Researcher: The target is a DUF3024 family protein from Actinomycetes: MNAAASSAGGTQASTLPELDVARVERWCAARVPEQALHQVRVECEVAPRHLTIVERRAPYDEEQFGPEWTSFPIARLRYTKTRGEWSLYWRDRHLRFHAYDDRFAFAPSRDVEALLAEVDRDPTSIFWG

The starting design is an 88-residue minibinder: MTVKEVVEYYEENEGEGLPGRAEIELLGKASIEEIDDPEDLLIYMSYVYAEVNGLPPDPDAFQEVLKLAKGKSFEEVKELVRELEKLL

The two are predicted to dock like this:
Amino acid sequence: MNAAASSAGGTQASTLPELDVARVERWCAARVPEQALHQVRVECEVAPRHLTIVERRAPYDEEQFGPEWTSFPIARLRYTKTRGEWSLYWRDRHLRFHAYDDRFAFAPSRDVEALLAEVDRDPTSIFWG
Amino acid sequence: MTVKEVVEYYEENEGEGLPGRAEIELLGKASIEEIDDPEDLLIYMSYVYAEVNGLPPDPDAFQEVLKLAKGKSFEEVKELVRELEKLL
């Protein structure tokens, strides 16, 4: 039940607004119903300057692929301290992140939930496919 | 994080998560005196650099700024930005 693996020892969450980090973590936890948690999870990885939303899946065949869960990056949220704003990022087919802005008619926001709503809306299927 | 650590991050993660035009333009509206974060300073510098050189304030501008900031302290970069601003 406890997703303690998403918490990092010596965490760097203290450099980001704690309330916003908590909002993203709760949003991630709400993605997957309890009965599916043994197969899929959505987690928030915390780094000094950004949060990465990842989708983890249990190994399809533990004997063939081992017991390790996969980790697939979905979106990244970068924080601009000077402006108090979050910027959204998408990953390309090489798993490199790019700003989700002018081409998508989307802008940074002080409201991190606006970014999470855009990830949910996924108008081009770029986040969830 | 220091300027050195920021530059090293982007060098080790080539092309990953570079600030986009919207972020750079947003920071360009700030005052340099408001900036106490090294990454934000480099983003702000990207705006100034682009203006000075008649270039779009995009990820390519940020990559050029990383080269200029390499090996410099926060205050050295801040002074460099002020010198660039004089050209505007």

How does it sit?

Modeller: Structures and outcomes here are all computed, not measured. The binder uses its second and third helices and nearby loops. Its Glu23 reaches target strand residues Arg78, Ser87 and Tyr89, while its Leu26, Leu27 and Asp40 surround the target's Lys81 to Arg83 stretch. Binder Asp37 and Glu39 pair with target Arg49.

Researcher: How would I35T+D36E change the interaction?

Modeller: It is predicted to weaken greatly, leaving no reliable pose. In a binder loop, Ile35 grazes target Thr82 and Asp36 pairs with target Lys81. Either mutation could be responsible.

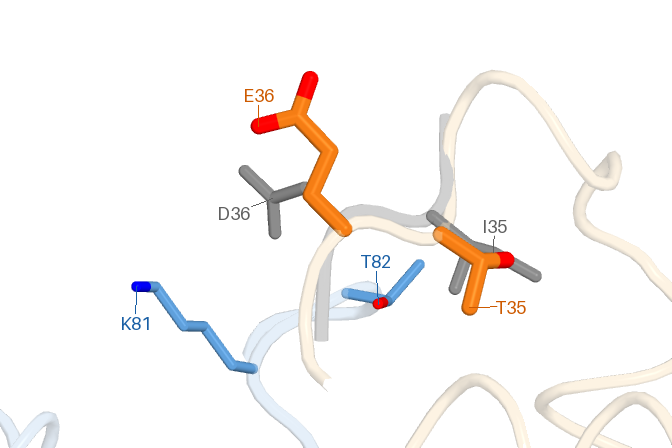
I35T+D36E near target Lys81 and Thr82, with old side chains gray, new ones orange and target residues blue. These views use one predicted model apiece and draw its polar contacts as dashes; the text follows the consensus of the predictions, so the two can differ.

Researcher: What would you expect E23Y to do to binding?

Modeller: Weaken it sharply, by prediction, with no dependable placement. Binder Glu23 forms a salt bridge with target Arg78 and hydrogen bonds with target Ser87 and Tyr89. A bulky, neutral ring probably cannot reproduce that network.

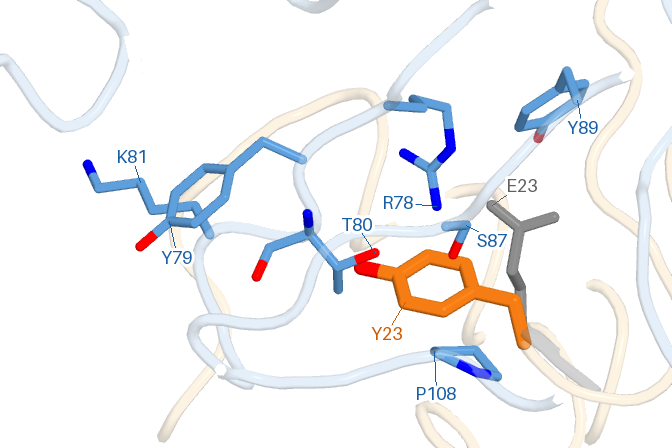
E23Y overlaid on the earlier pose, near target Arg78, Ser87 and Tyr89.

Researcher: Could A22S+D40Y give a tighter hold?

Modeller: No, the modelled hold is far looser and the pose uncertain. Binder Ala22 rests against target Asp101 and Pro108, and binder Asp40 hydrogen-bonds to the target backbone at Lys81 and Thr82. Losing that carboxylate may matter, but the mutations aren't separated.

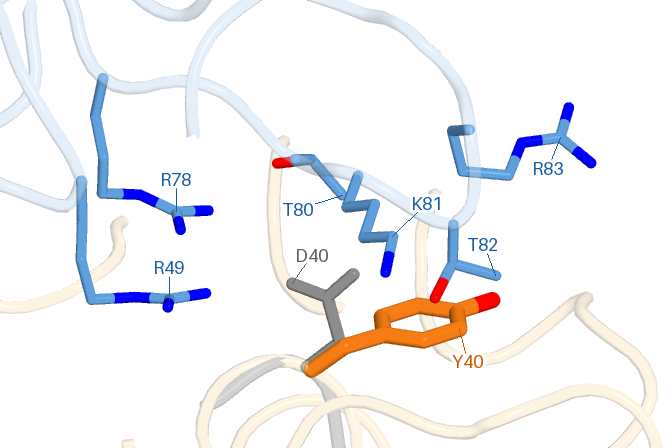
D40Y overlaid on the earlier pose, near target Lys81 and Thr82.

Researcher: With L18F+E23L, does the binder hold on any differently?

Modeller: Yes, it loses much of its predicted hold and has no clear placement. Binder Leu18 only brushes the target. Leucine at 23 cannot pair with target Arg78, though the larger phenylalanine may also hurt.

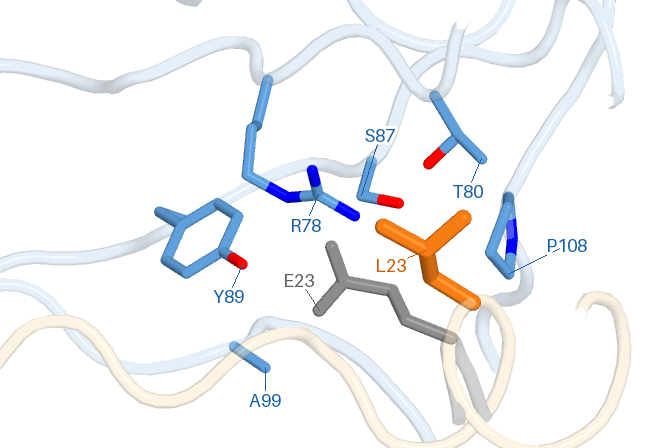
E23L overlaid on the earlier pose, near target Arg78 and Tyr89.

Researcher: If we make E23R+D40A, do we lose affinity?

Modeller: Yes, predicted affinity falls steeply, and no trustworthy pose emerges. Arginine would bring positive charge toward target Arg78, while alanine cannot keep the side-chain hydrogen bonds to target Lys81 and Thr82.

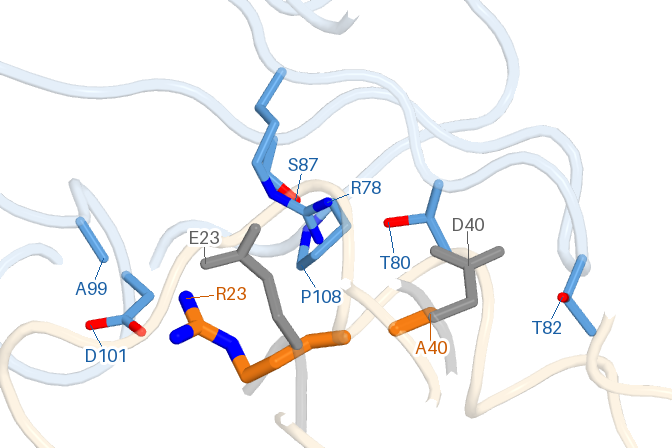
E23R+D40A overlaid on the earlier pose, near target Arg78 and Thr82.

Researcher: Is G17W+L26W an improvement or a regression?

Modeller: A predicted regression, so the start remains the best design so far. Binder Trp17 trades glycine's backbone bond with target Phe97 for packing across the target's strands. Binder Trp26 keeps leucine's contact with target Glu85 and Pro108. Binder Glu23 loses target Ser87, suggesting the added bulk shifts the fit.

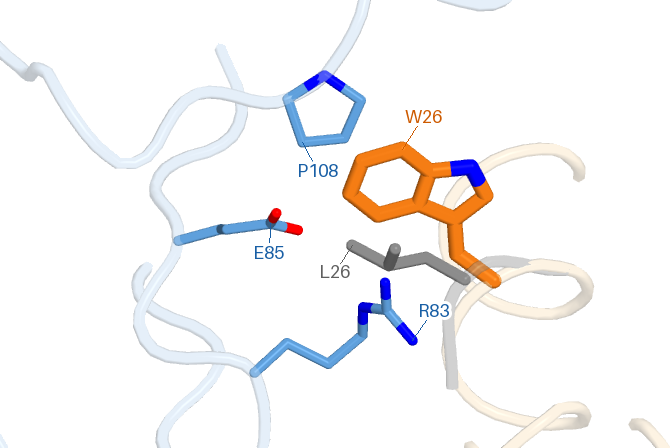
L26W beside target Arg83, Glu85 and Pro108.

Researcher: How would L26S change the interaction?

Modeller: It is predicted to strengthen it, and L26S is carried forward. Where leucine lies against target Arg83, Glu85 and Pro108, this second-helix serine hydrogen-bonds to Arg83 and Glu85. A small hydroxyl seems to suit those charged neighbours better.

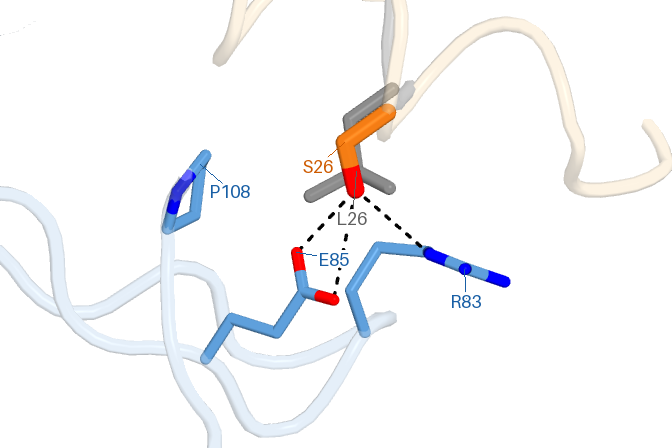
L26S beside target Arg83, Glu85 and Pro108.

Researcher: What would you expect from adding I32V+D40E?

Modeller: Stronger predicted binding, so both stay. Binder position 32 has no lasting target contact either way. Binder Glu40, in the third helix, keeps aspartate's hydrogen bonds and now lies against target Thr80 and Lys81, while binder Tyr10 and Gly17 gain bonds to target Arg78. The longer reach may help, but neither mutation is isolated.

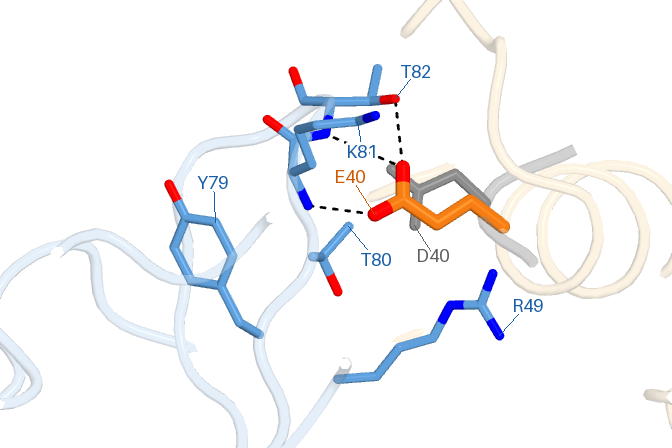
D40E beside target Thr80, Lys81 and Thr82.

Researcher: Could E16P+I43M tighten the hold?

Modeller: Yes, the modelled hold tightens, making this candidate the best design so far. In the binder's loop, Pro16 replaces glutamate's salt bridge to target Arg76 with a backbone hydrogen bond and nestles against target His50. Binder Met43 grazes target Arg78 and Thr80, where isoleucine makes no consistent contact. Proline may steady the loop, though either mutation could contribute.

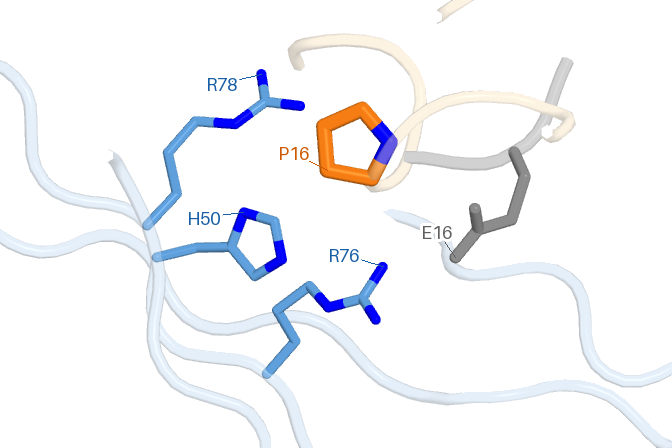
E16P near target His50 and Arg76, with the old binder overlaid on the new pose.

Researcher: With M1Y+P19W, does it hold on differently?

Modeller: Yes, much more weakly in the prediction. Binder position 1 still just skims target Arg49. Binder Trp19 presses on target Arg78 and Thr80 where proline has only light contact, and binder Tyr10, Arg21 and Ala22 lose hydrogen bonds. Crowding is plausible, but unproven.

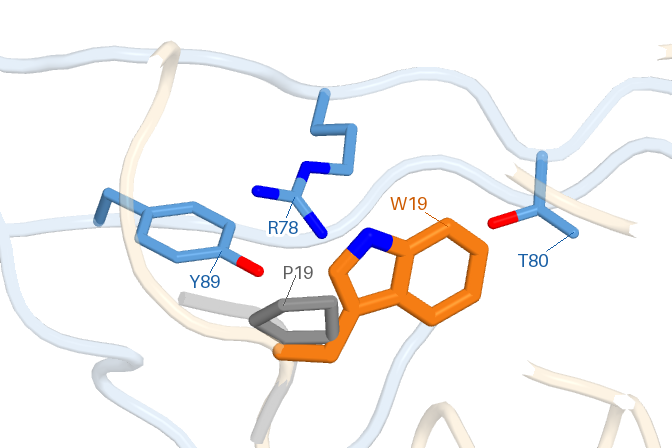
P19W beside target Arg78, Thr80 and Tyr89.

Researcher: If we make E23I, do we lose affinity?

Modeller: Yes, computed affinity drops sharply, with no settled pose. Isoleucine offers neither glutamate's charge for target Arg78 nor its hydrogen bond to target Tyr89, which likely explains the loss.

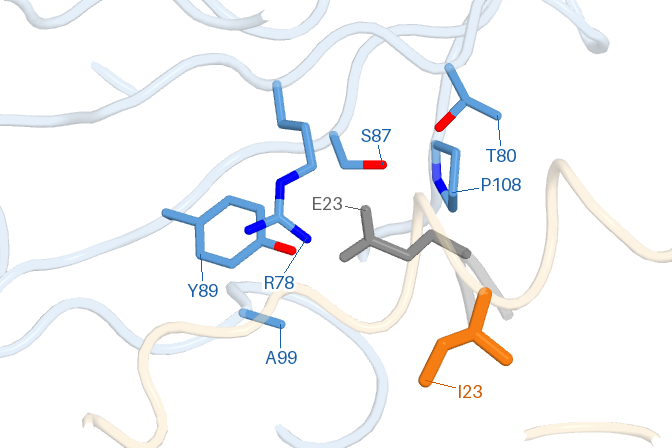
E23I overlaid on the earlier pose, near target Arg78 and Tyr89.

Researcher: Is S26Y an improvement or a regression over the best design so far?

Modeller: A predicted regression. Binder Tyr26 retains the backbone bond to target Arg83 and meets target Pro108, but loses serine's side-chain bonds to target Arg83 and Glu85. The packing apparently doesn't compensate.

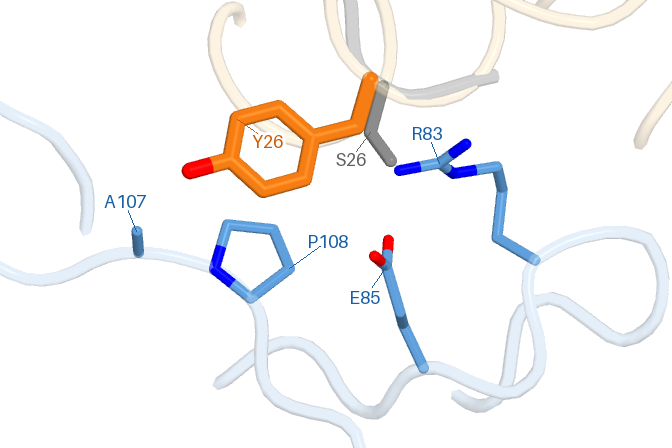
S26Y beside target Arg83, Glu85 and Pro108.

Researcher: How would E14F+E23K change the interaction?

Modeller: It is expected to weaken greatly, with placement uncertain. Binder Glu14 and Glu23 form salt bridges with target Arg96 and Arg78 respectively. This candidate removes both acids, and lysine may repel Arg78.

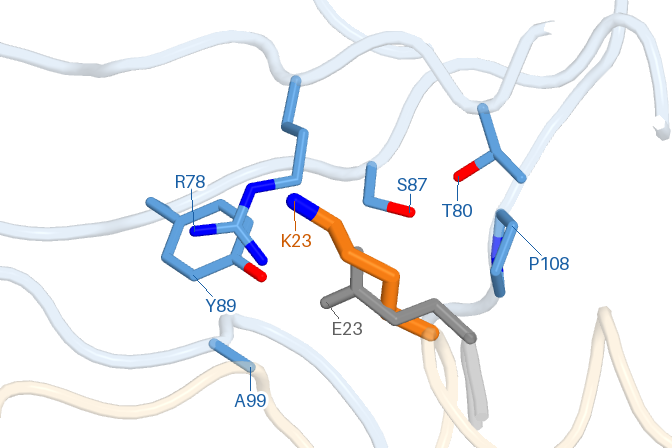
E23K overlaid on the earlier pose, near target Arg78 and Tyr89.

Researcher: What, if anything, would P16D+A22R do to binding?

Modeller: Probably nothing: predicted binding is similar, so neither is kept. Binder Arg22 reaches beyond alanine to pair with target Asp102 and bond to the target's Phe106 backbone. Binder Asp16 leaves target His50 and Arg76 for Arg96 and Phe97. Gains and losses may cancel.

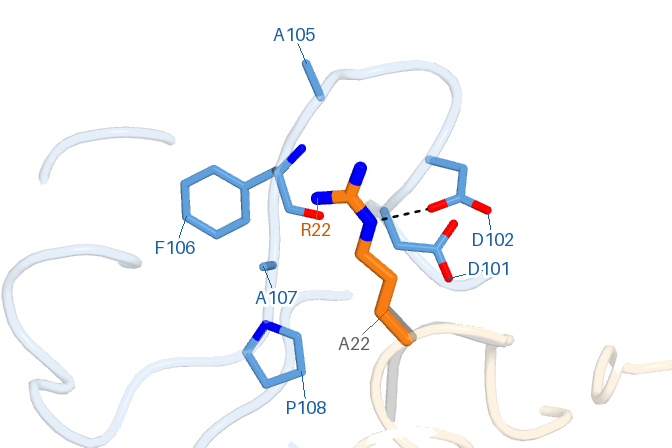
A22R beside target Asp101, Asp102 and Phe106.

Researcher: Could L27W give a tighter hold?

Modeller: No, a far looser one is predicted, without a credible pose. Binder Leu27, in the second helix, sits against target Thr82, where tryptophan is probably too large.

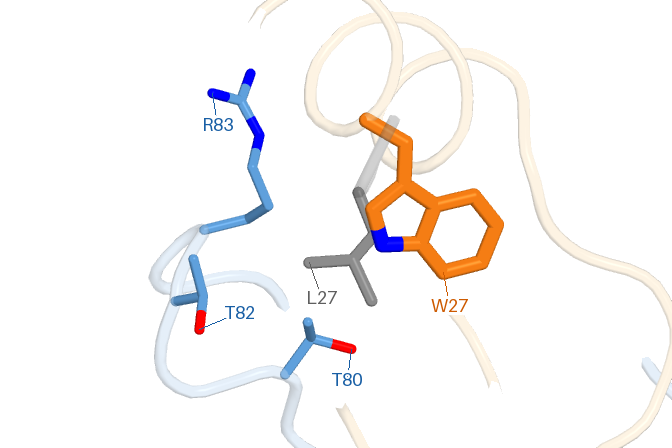
L27W overlaid on the earlier pose, near target Thr80, Thr82 and Arg83.

Researcher: With G17D+E40D, is the hold any different?

Modeller: Yes, the modelled hold weakens. Binder Asp17 gains a salt bridge with target Arg76, but binder Pro16 loses its contacts with target His50 and Arg76. The shorter binder Asp40 keeps its hydrogen bonds but gives up packing against target Thr80 and Lys81. Either loss could matter.

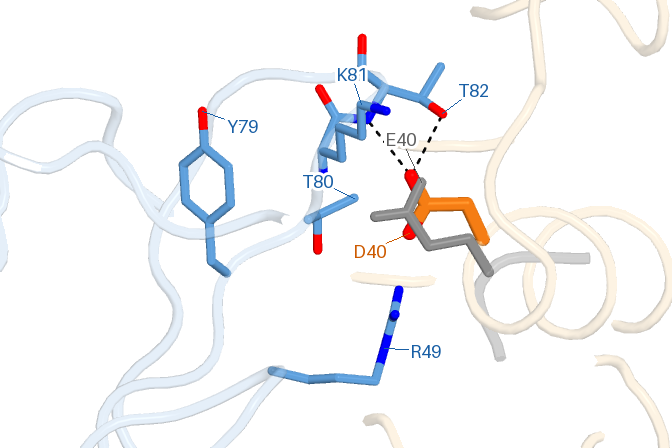
E40D beside target Thr80, Lys81 and Thr82.

Researcher: If we make P16E+E23L, do we lose affinity?

Modeller: Yes, predicted affinity falls, though a pose persists. Binder Leu23 touches target Thr80 in place of glutamate's bonds to target Arg78 and Tyr89. Binder Glu16 meets target Arg96 instead of His50 and Arg76. New backbone bonds from binder Gly17 and Leu18 may cushion the loss.

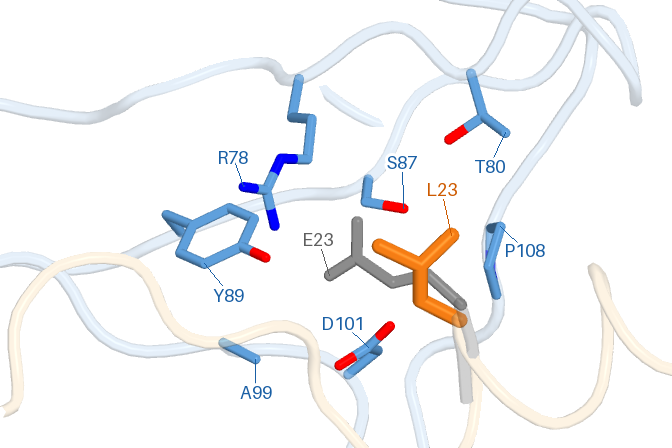
E23L beside target Arg78, Thr80 and Tyr89.

Researcher: Which design is best overall?

Modeller: The one carrying E16P+L26S+I32V+D40E+I43M, with a confidently modelled interface and far better predicted binding than the start: MTVKEVVEYYEENEGPGLPGRAEIESLGKASVEEIDDPEELLMYMSYVYAEVNGLPPDPDAFQEVLKLAKGKSFEEVKELVRELEKLL

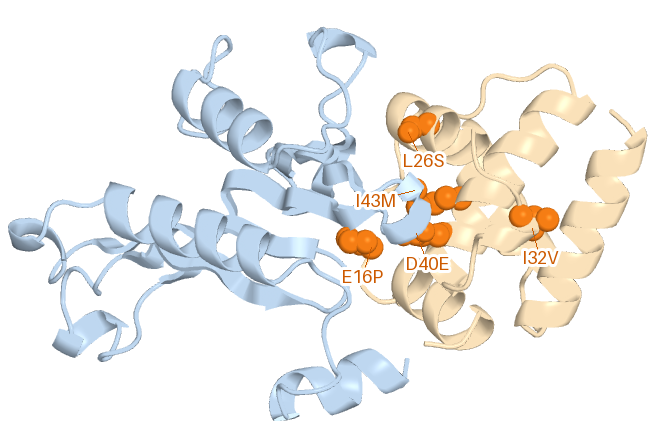
The final complex, with the target pale blue, the binder pale orange and side chains differing from the start as orange spheres.

Researcher: What does this target want from a binder?

Modeller: The predictions favor acids facing its basic residues, above all binder Glu23 against target Arg78 and Tyr89. Every candidate replacing that glutamate fares worse. Binder Glu14, Asp36, Asp37 and Glu39 supply further salt bridges.

Around the target's Thr80 to Glu85, they favor a small hydrogen-bonding serine at binder position 26 and leucine rather than tryptophan at 27. Glutamate at 40 and proline at 16 also look favorable, though that evidence comes from paired mutations.

They argue against hydrophobic or positive side chains at binder position 23, large aromatics at 26 and 27 and, less certainly, added bulk at 17 to 19 or losing the acid at 40.